The starting design is a 63-residue minibinder that lays two helices against the chemoreceptor glutamine deamidase CheD from Oxalobacteraceae.

Target sequence: MSIIIEHGLAPHHVGMGQLSVGTHGEQLQALLGSCIGIGFIWKNGPCCGLAHCLLPEAPGAGHALGARYVSQAVPSLLRLMGVRQADYADIDVVLAGGASMFGPAHVHGRLQVGRQNAEAAQKYLAQCGLHVSFCALGGRHGRQLLIDCARHSYAVTEVVAPPEWIPRKEGAYGYA

Starting binder: MKLKFDRNLNSDEKAVLDGFEKFAERNERIIASPKASEREKEVARTNLLNEGAVVTDFIEQNR

Folding the sequences together gives this model.
């Protein structure tokens, strides 16, 4: 699925640890590696939202709004968008990210943050009773998630991992 | 890019950091490469920023 290019405003970039709510005419996007993007599309509603989470679980008991943690981001999206439980059937949830950017050979055991983020997102969305309409999780490549608030649509595009086509042997091209 | 912490790291944390540092070296080579497109360099910079923050926060959360 390709990035949709539209005339008008550029997509709003949602950086790591950030959350944005978009209205008609807005597009939201994030670049995701081991982080996870959680997109809410409110069909026939006033807005859409995108959270860009770094880690699965907030430390301690917190009521603060935010997106750094998946556990924090799901309730924050609901609150900031004004979604009530009666609205849940109209929410499409899109997940992307949770990749293993530097492989199992370099990350041992339970320290695979990408997998943990993906699992946490599924867990907290299920606990809320929200339906995940699409997910592109795991793998070894980064992804871009784009949400078009006006069209109630999304695109997830893989970002090709660049290092494999650049020689790594000494004498091929200048190593720093 | 090297990440620094103000405590001793256990063996699992050191292994994660070592994996990240090798990943970072790959992305730094892309940023420095005249063969890489501007899009590829931007992706590499984003990889360094995002994955570095994730590793840092993960290790700090385990204190």
């Amino acid at each position: 699925m390709s990035i949709i290019i539209e005339h008008g405003l550029a997509p709003h970039h949602v950086g790591m640890g950030q959350l944005s709510v978009g209205t008609h005419g807005e597009q939201l996007q994030a670049l995701l590696g081991s982080c996870i993007g959680i997109g809410f599309i409110w069909k026939n509603g006033p807005c859409c939202g995108l959270a860009h989470c770094l880690l699965p679980e907030a430390p301690g008991a917190g009521h603060a709004l935010g997106a750094r943690y998946v556990s924090q981001a799901v309730p924050s999206l609901l609150r900031l968008m004004g979604v009530r439980q009666a609205d849940y059937a109209d929410i499409d949830v899109v997940l992307a990210g949770g990749a293993s950017m530097f492989g199992p050979a370099h990350v041992h055991g339970r320290l695979q943050v990408g997998r943990q983020n993906a699992e946490a997102a599924q867990k907290y969305l299920a606990q809320c009773g929200l339906h995940v309409s699409f997910c592109a999780l795991g793998g070894r490549h980064g992804r871009q998630l784009l949400i078009d608030c006006a069209r109630h649509s999304y695109a997830v595009t893989e970002v090709v991992a660049p290092p494999e086509w650049i020689p790594r042997k000494e004498g091929a091209y200048g190593y720093a | 890019m090297k990440l620094k912490f103000d405590r001793n790291l256990n063996s699992d944390e050191k292994a994660v950091l070592d994996g990240f540092e090798k990943f970072a070296e790959r992305n730094e080579r892309i940023i420095a490469s005249p063969k890489a497109s501007e899009r590829e360099k931007e992706v590499a910079r984003t990889n360094l920023l995002n994955e570095g923050a994730v590793v840092t926060d993960f290790i700090e959360q385990n204190r």

On the binder's first helix, Phe20 and Phe23 meet the target loop carrying Met101 and Phe102. The second helix runs past target Leu31, Met16, Leu54 and Leu55, with binder Glu51 hydrogen-bonding to target Ser34. All structures here are modelled, and every outcome is a prediction drawn from them rather than a measurement.

## Variant 1: S33R/F58N

Binder Ser33 lies in a loop without lasting target contact, while Phe58, on the second helix, rests against target Leu55, Leu111 and Val113. Changing both is predicted to be strongly deleterious. No reliable binding arrangement emerges, possibly because asparagine suits this hydrophobic patch poorly, though Arg33 may contribute.

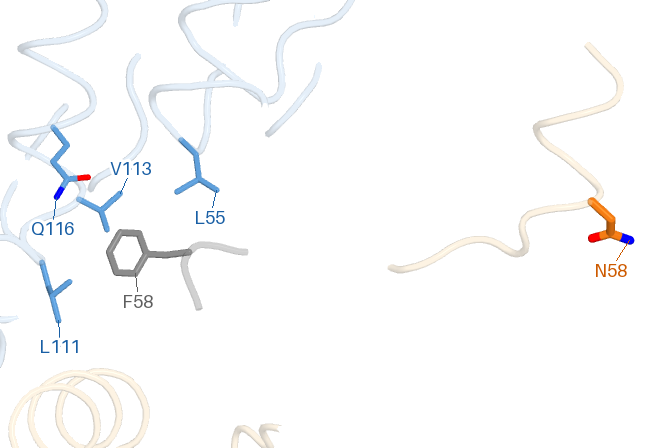
F58N overlaid on the earlier pose, with the old side chain gray, the new one orange, and target Leu55, Leu111 and Val113 blue. Dashes in these pictures mark polar contacts in a single prediction; the description keeps to bonds found in a majority of the models.

## Variant 2: D57E/Q61L

Late in the second helix, Asp57 touches target Leu55 and forms a salt bridge with Arg68, while binder Gln61 hydrogen-bonds to the backbone of target Glu57. The pair of changes is predicted to be beneficial, making this the current lead. Binder Glu57 keeps both partners and adds a hydrogen bond to target Tyr69, probably through its longer reach. Leu61 meets target Pro59.

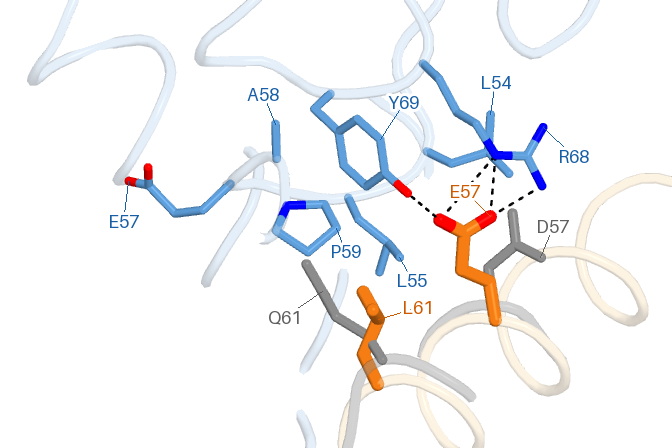
D57E/Q61L beside target Leu55, Glu57, Pro59, Arg68 and Tyr69.

## Variant 3: L61Q

Binder Leu61, which lies against target Pro59, reverts to glutamine. The predicted effect is neutral, and the lead keeps leucine. The backbone hydrogen bond to target Glu57 returns, apparently an even trade, suggesting that D57E supplied the previous gain.

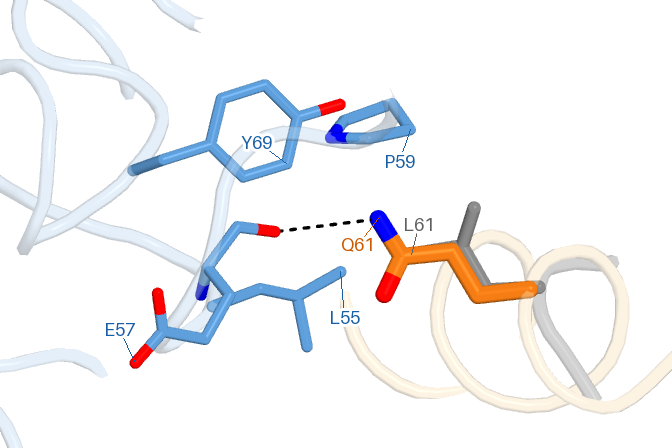
L61Q near target Glu57 and Pro59.

## Variant 4: G19N/E57R

Gly19, on the first helix, grazes target Phe102, and binder Glu57 engages target Leu55, Arg68 and Tyr69. This variant is predicted to be highly deleterious and cannot be placed with confidence. Repulsion between the new arginine and target Arg68 is plausible, as is crowding at position 19.

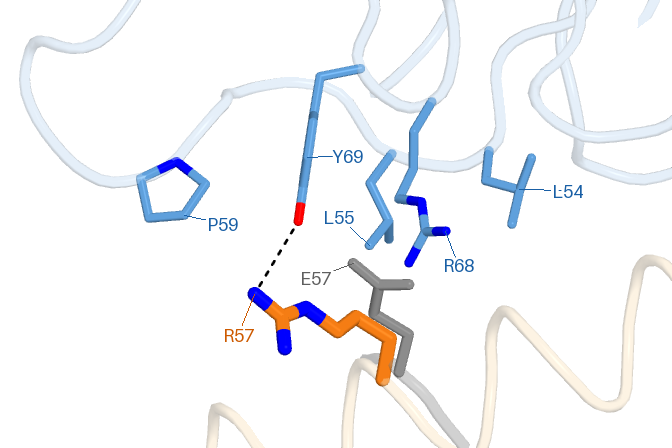
E57R with target Leu55, Arg68 and Tyr69.

## Variant 5: F20V

Valine replaces the first-helix ring that contacts target Phe102. On its own, this change is predicted to be severely deleterious, leaving no dependable model of the complex. Valine probably cannot reach the target ring, and its branched side chain is also less favorable in a helix.

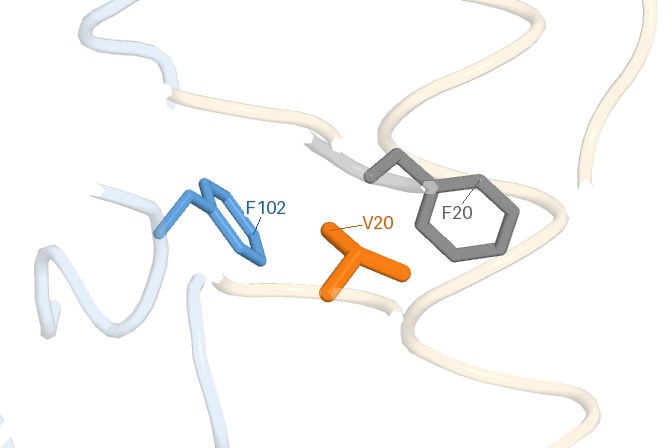
F20V opposite target Phe102.

## Variant 6: V54S/E57V

On the second helix, Val54 sits against target Leu54 and Val113, and Glu57 bonds to target Arg68 and Tyr69. The prediction for replacing both is strongly deleterious. The binder shifts, with Ser54 hydrogen-bonding to target Ser34 and Val57 retaining only target Leu55. Lost hydrophobic packing and the missing salt bridge may both matter.

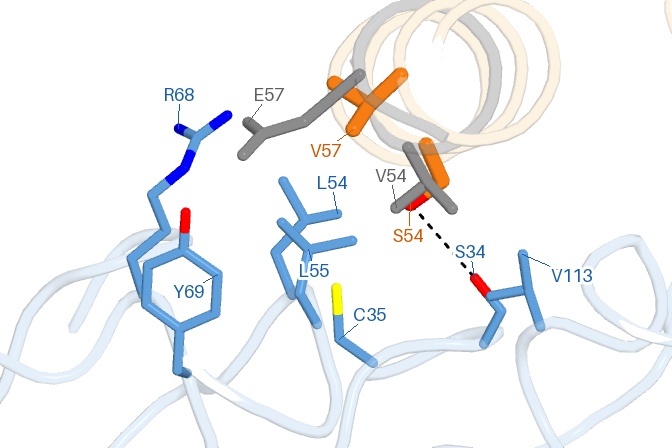
V54S/E57V among target Ser34, Leu54, Leu55, Arg68 and Val113.

## Variant 7: G19W/N50I

Binder Gly19 lies at the edge of target Phe102, and Asn50, midway along the second helix, leans on target Met16. Together the changes are predicted to be very deleterious, and the binder's placement becomes uncertain. Tryptophan may not fit where glycine did, but its effect cannot be separated from isoleucine's.

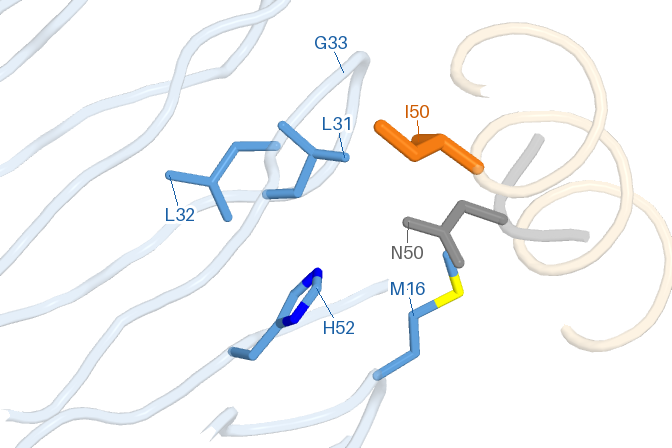
N50I near target Met16 and Leu31.

## Variant 8: F23I/E51I

Binder Phe23 covers target Met101 and Phe102, while Glu51 touches target Met101 and hydrogen-bonds to both the backbone and side chain of Ser34. Two isoleucines here are predicted to be strongly deleterious. The binder docks differently, with Ile23 on target Arg68 and Ile51 just brushing target Leu55, which suggests that one or both original residues set its orientation.

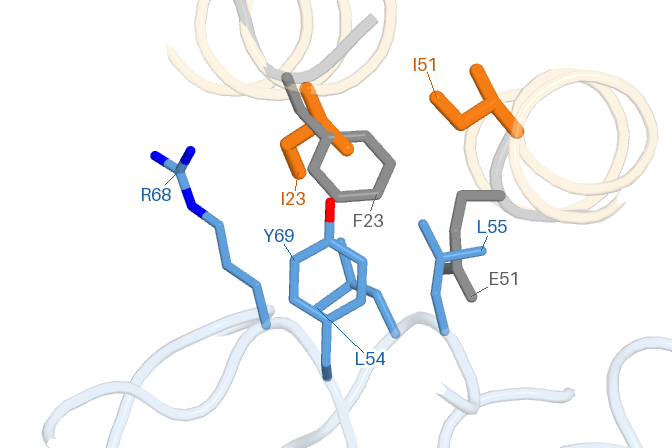
F23I/E51I near target Leu55 and Arg68, with the old binder overlaid on the new pose.

## Variant 9: R29V

Arg29, late in the first helix, has no persistent target partner in the current lead. Valine is predicted to be neutral and is not adopted. It reaches target Pro167, a contact presumably too peripheral to matter.

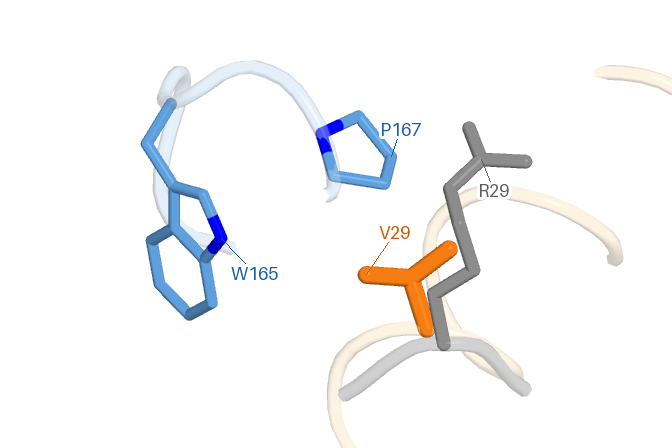
R29V beside target Trp165 and Pro167.

## Variant 10: E57Q/F58K

These changes remove the binder's charge facing target Arg68 and its ring against target Leu55, Leu111 and Val113. A large deleterious effect is predicted, with no trustworthy pose. Glutamine cannot form the salt bridge and lysine brings charge to a nonpolar patch, so either could be responsible.

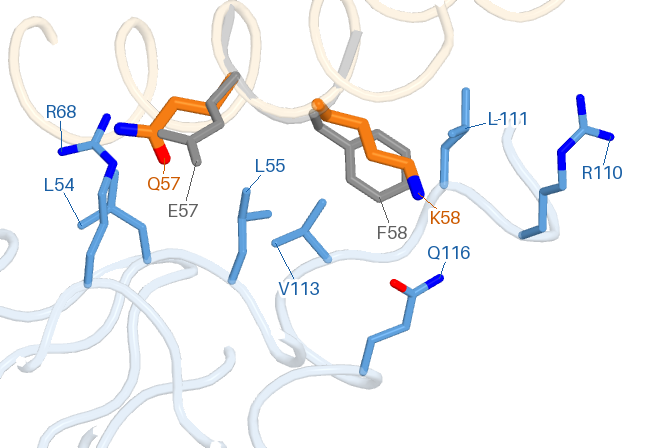
E57Q/F58K overlaid on the earlier pose, with target Leu55, Arg68, Leu111 and Val113.

## Variant 11: S11K/I30T

At opposite ends of the first helix, Ser11 makes no regular contact and Ile30 touches target Pro162. The variant is predicted to be neutral, so the lead stands. Neither new residue engages the target consistently, implying that the Pro162 contact is dispensable.

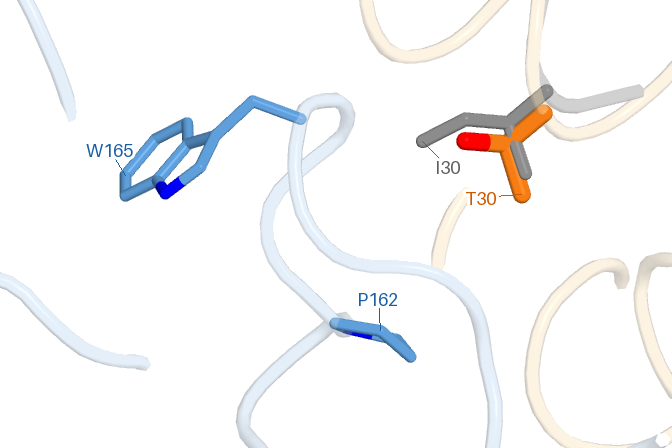
I30T near target Pro162 and Trp165.

## Variant 12: N47L

Asn47, on the second helix, only skims target Met101. Leucine is predicted to be beneficial and joins D57E/Q61L in the current lead. It settles against target Leu31, and binder Glu51 gains packing on target Ser34. A nonpolar, helix-favoring residue likely suits this hydrophobic surface better than an amide.

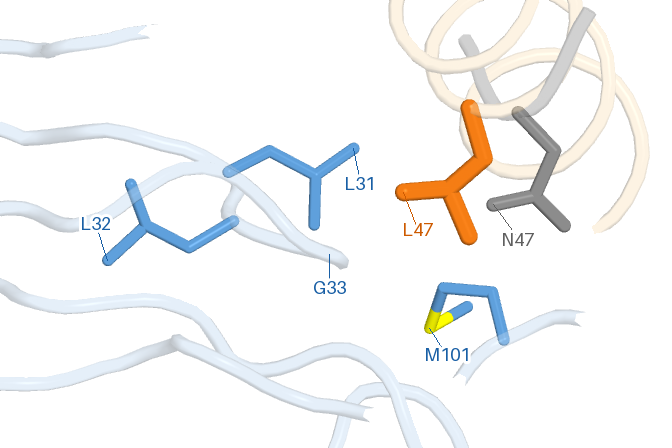
N47L with target Leu31 and Met101.

## Variant 13: V54N

An amide replaces binder Val54, which contacts target Leu54 and Val113. The change is predicted to be highly deleterious. Asn54 keeps target Val113 and hydrogen-bonds to Ser34 but leaves Leu54. Although some contacts appear elsewhere, binder Glu57 loses target Leu55 and Tyr69. As with serine, a hydrogen bond here seems a poor substitute for nonpolar packing.

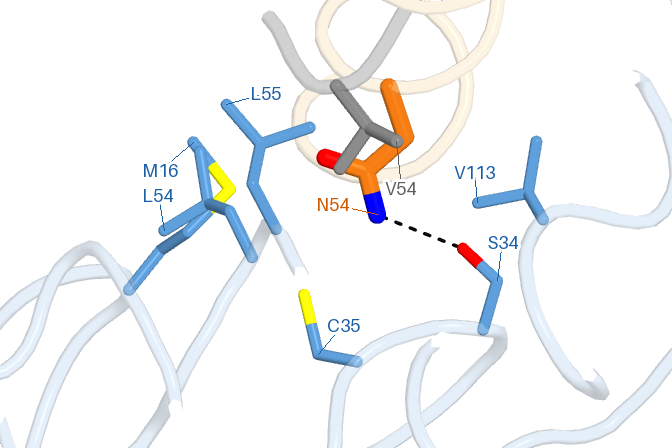
V54N among target Ser34, Leu54 and Val113.

## Variant 14: F58A

Binder Phe58 gives up the ring that lies against target Leu55, Leu111 and Val113. The result is predicted to be beneficial, and the change enters the current lead. Ala58 makes only glancing contacts and Leu61 leaves target Pro59, but binder Asn62 now meets target Leu111 and Glu51 meets target Gly33. A small nonpolar residue may let the helix seat better without the polarity of asparagine or lysine.

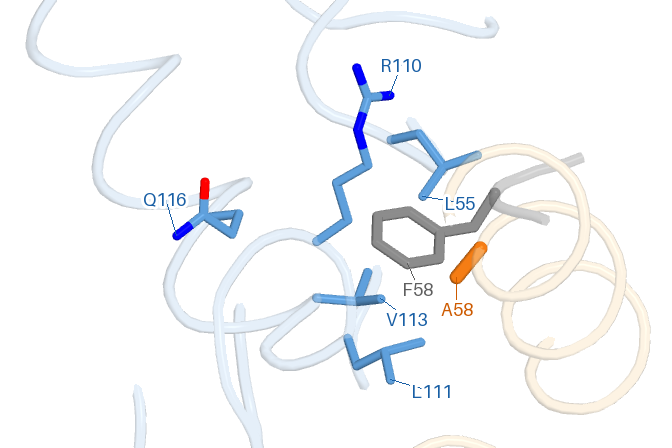
F58A beside target Leu55, Arg110, Leu111 and Val113.

## Variant 15: E51L/N62L

Binder Glu51 hydrogen-bonds to target Ser34 amid Gly33, Met101 and Phe102, while Asn62 touches target Leu111. Leucine at both positions is predicted to be severely deleterious, and no convincing complex forms. Loss of the Ser34 hydrogen bonds is a likely cause, although N62L is not tested separately.

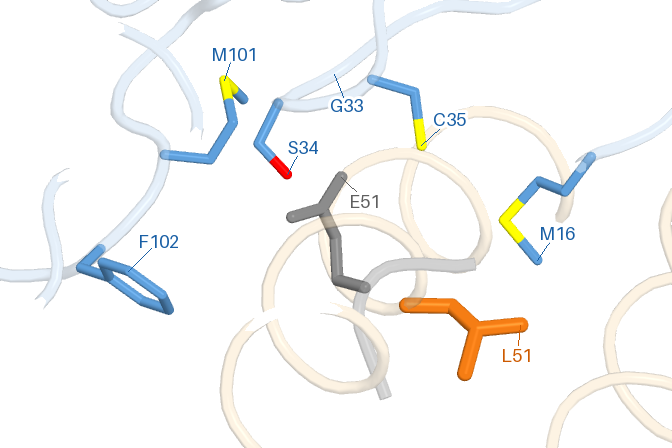
E51L with target Gly33, Ser34, Met101 and Phe102.

## Variant 16: D12M/A58Y

Asp12, early in the first helix, contacts target Val107, and Ala58 sits lightly on the patch around target Val113. The combination is predicted to be deleterious and is not kept. Met12 meets target Arg110 and Tyr58 meets target Val113, while binder Glu51 loses target Gly33 and Phe102. Renewed bulk at position 58 may undo the improved seating, though Met12 could share the cost.

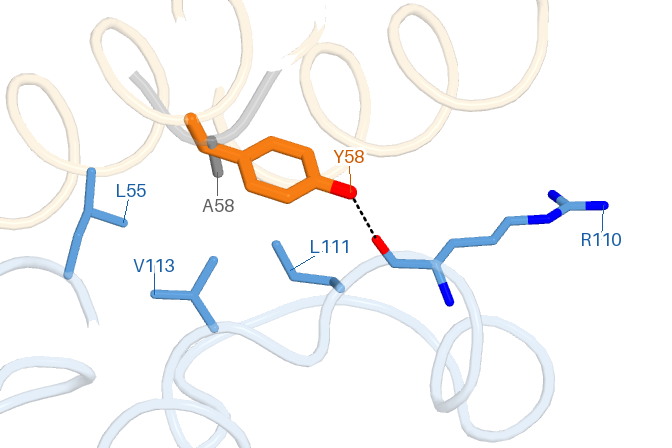
A58Y near target Leu55, Arg110, Leu111 and Val113.

## The final design and the target's preferences

The best design is variant 14, which carries N47L/D57E/F58A/Q61L and is predicted to bind far better than the start.

Final binder: MKLKFDRNLNSDEKAVLDGFEKFAERNERIIASPKASEREKEVARTLLLNEGAVVTEAIELNR

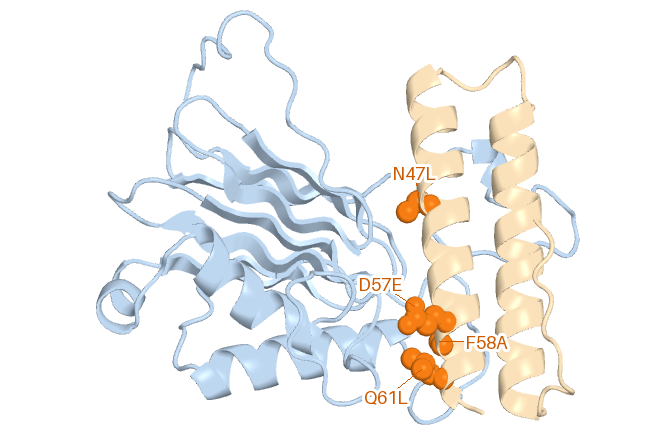
The final complex, with the target pale blue, the binder pale orange and the side chains that differ from the start as orange spheres.

The predictions favor an aromatic ring at binder position 20 against target Phe102, leucine at 47 against target Leu31, a nonpolar residue such as valine at 54 against target Leu54 and Val113, and a small nonpolar residue at 58. Single changes support each of these. They also favor glutamate at 57, reaching target Arg68 and Tyr69. Paired changes suggest keeping Glu51 for its hydrogen bonds to target Ser34 and, less certainly, Phe23 and Gly19.

Binder positions 11, 29, 30 and 61 tolerate the alternatives tried. The predictions argue against shrinking Phe20 or making position 54 polar, and more tentatively against removing the carboxylates at 51 and 57 or placing a polar, charged or bulky side chain at 58.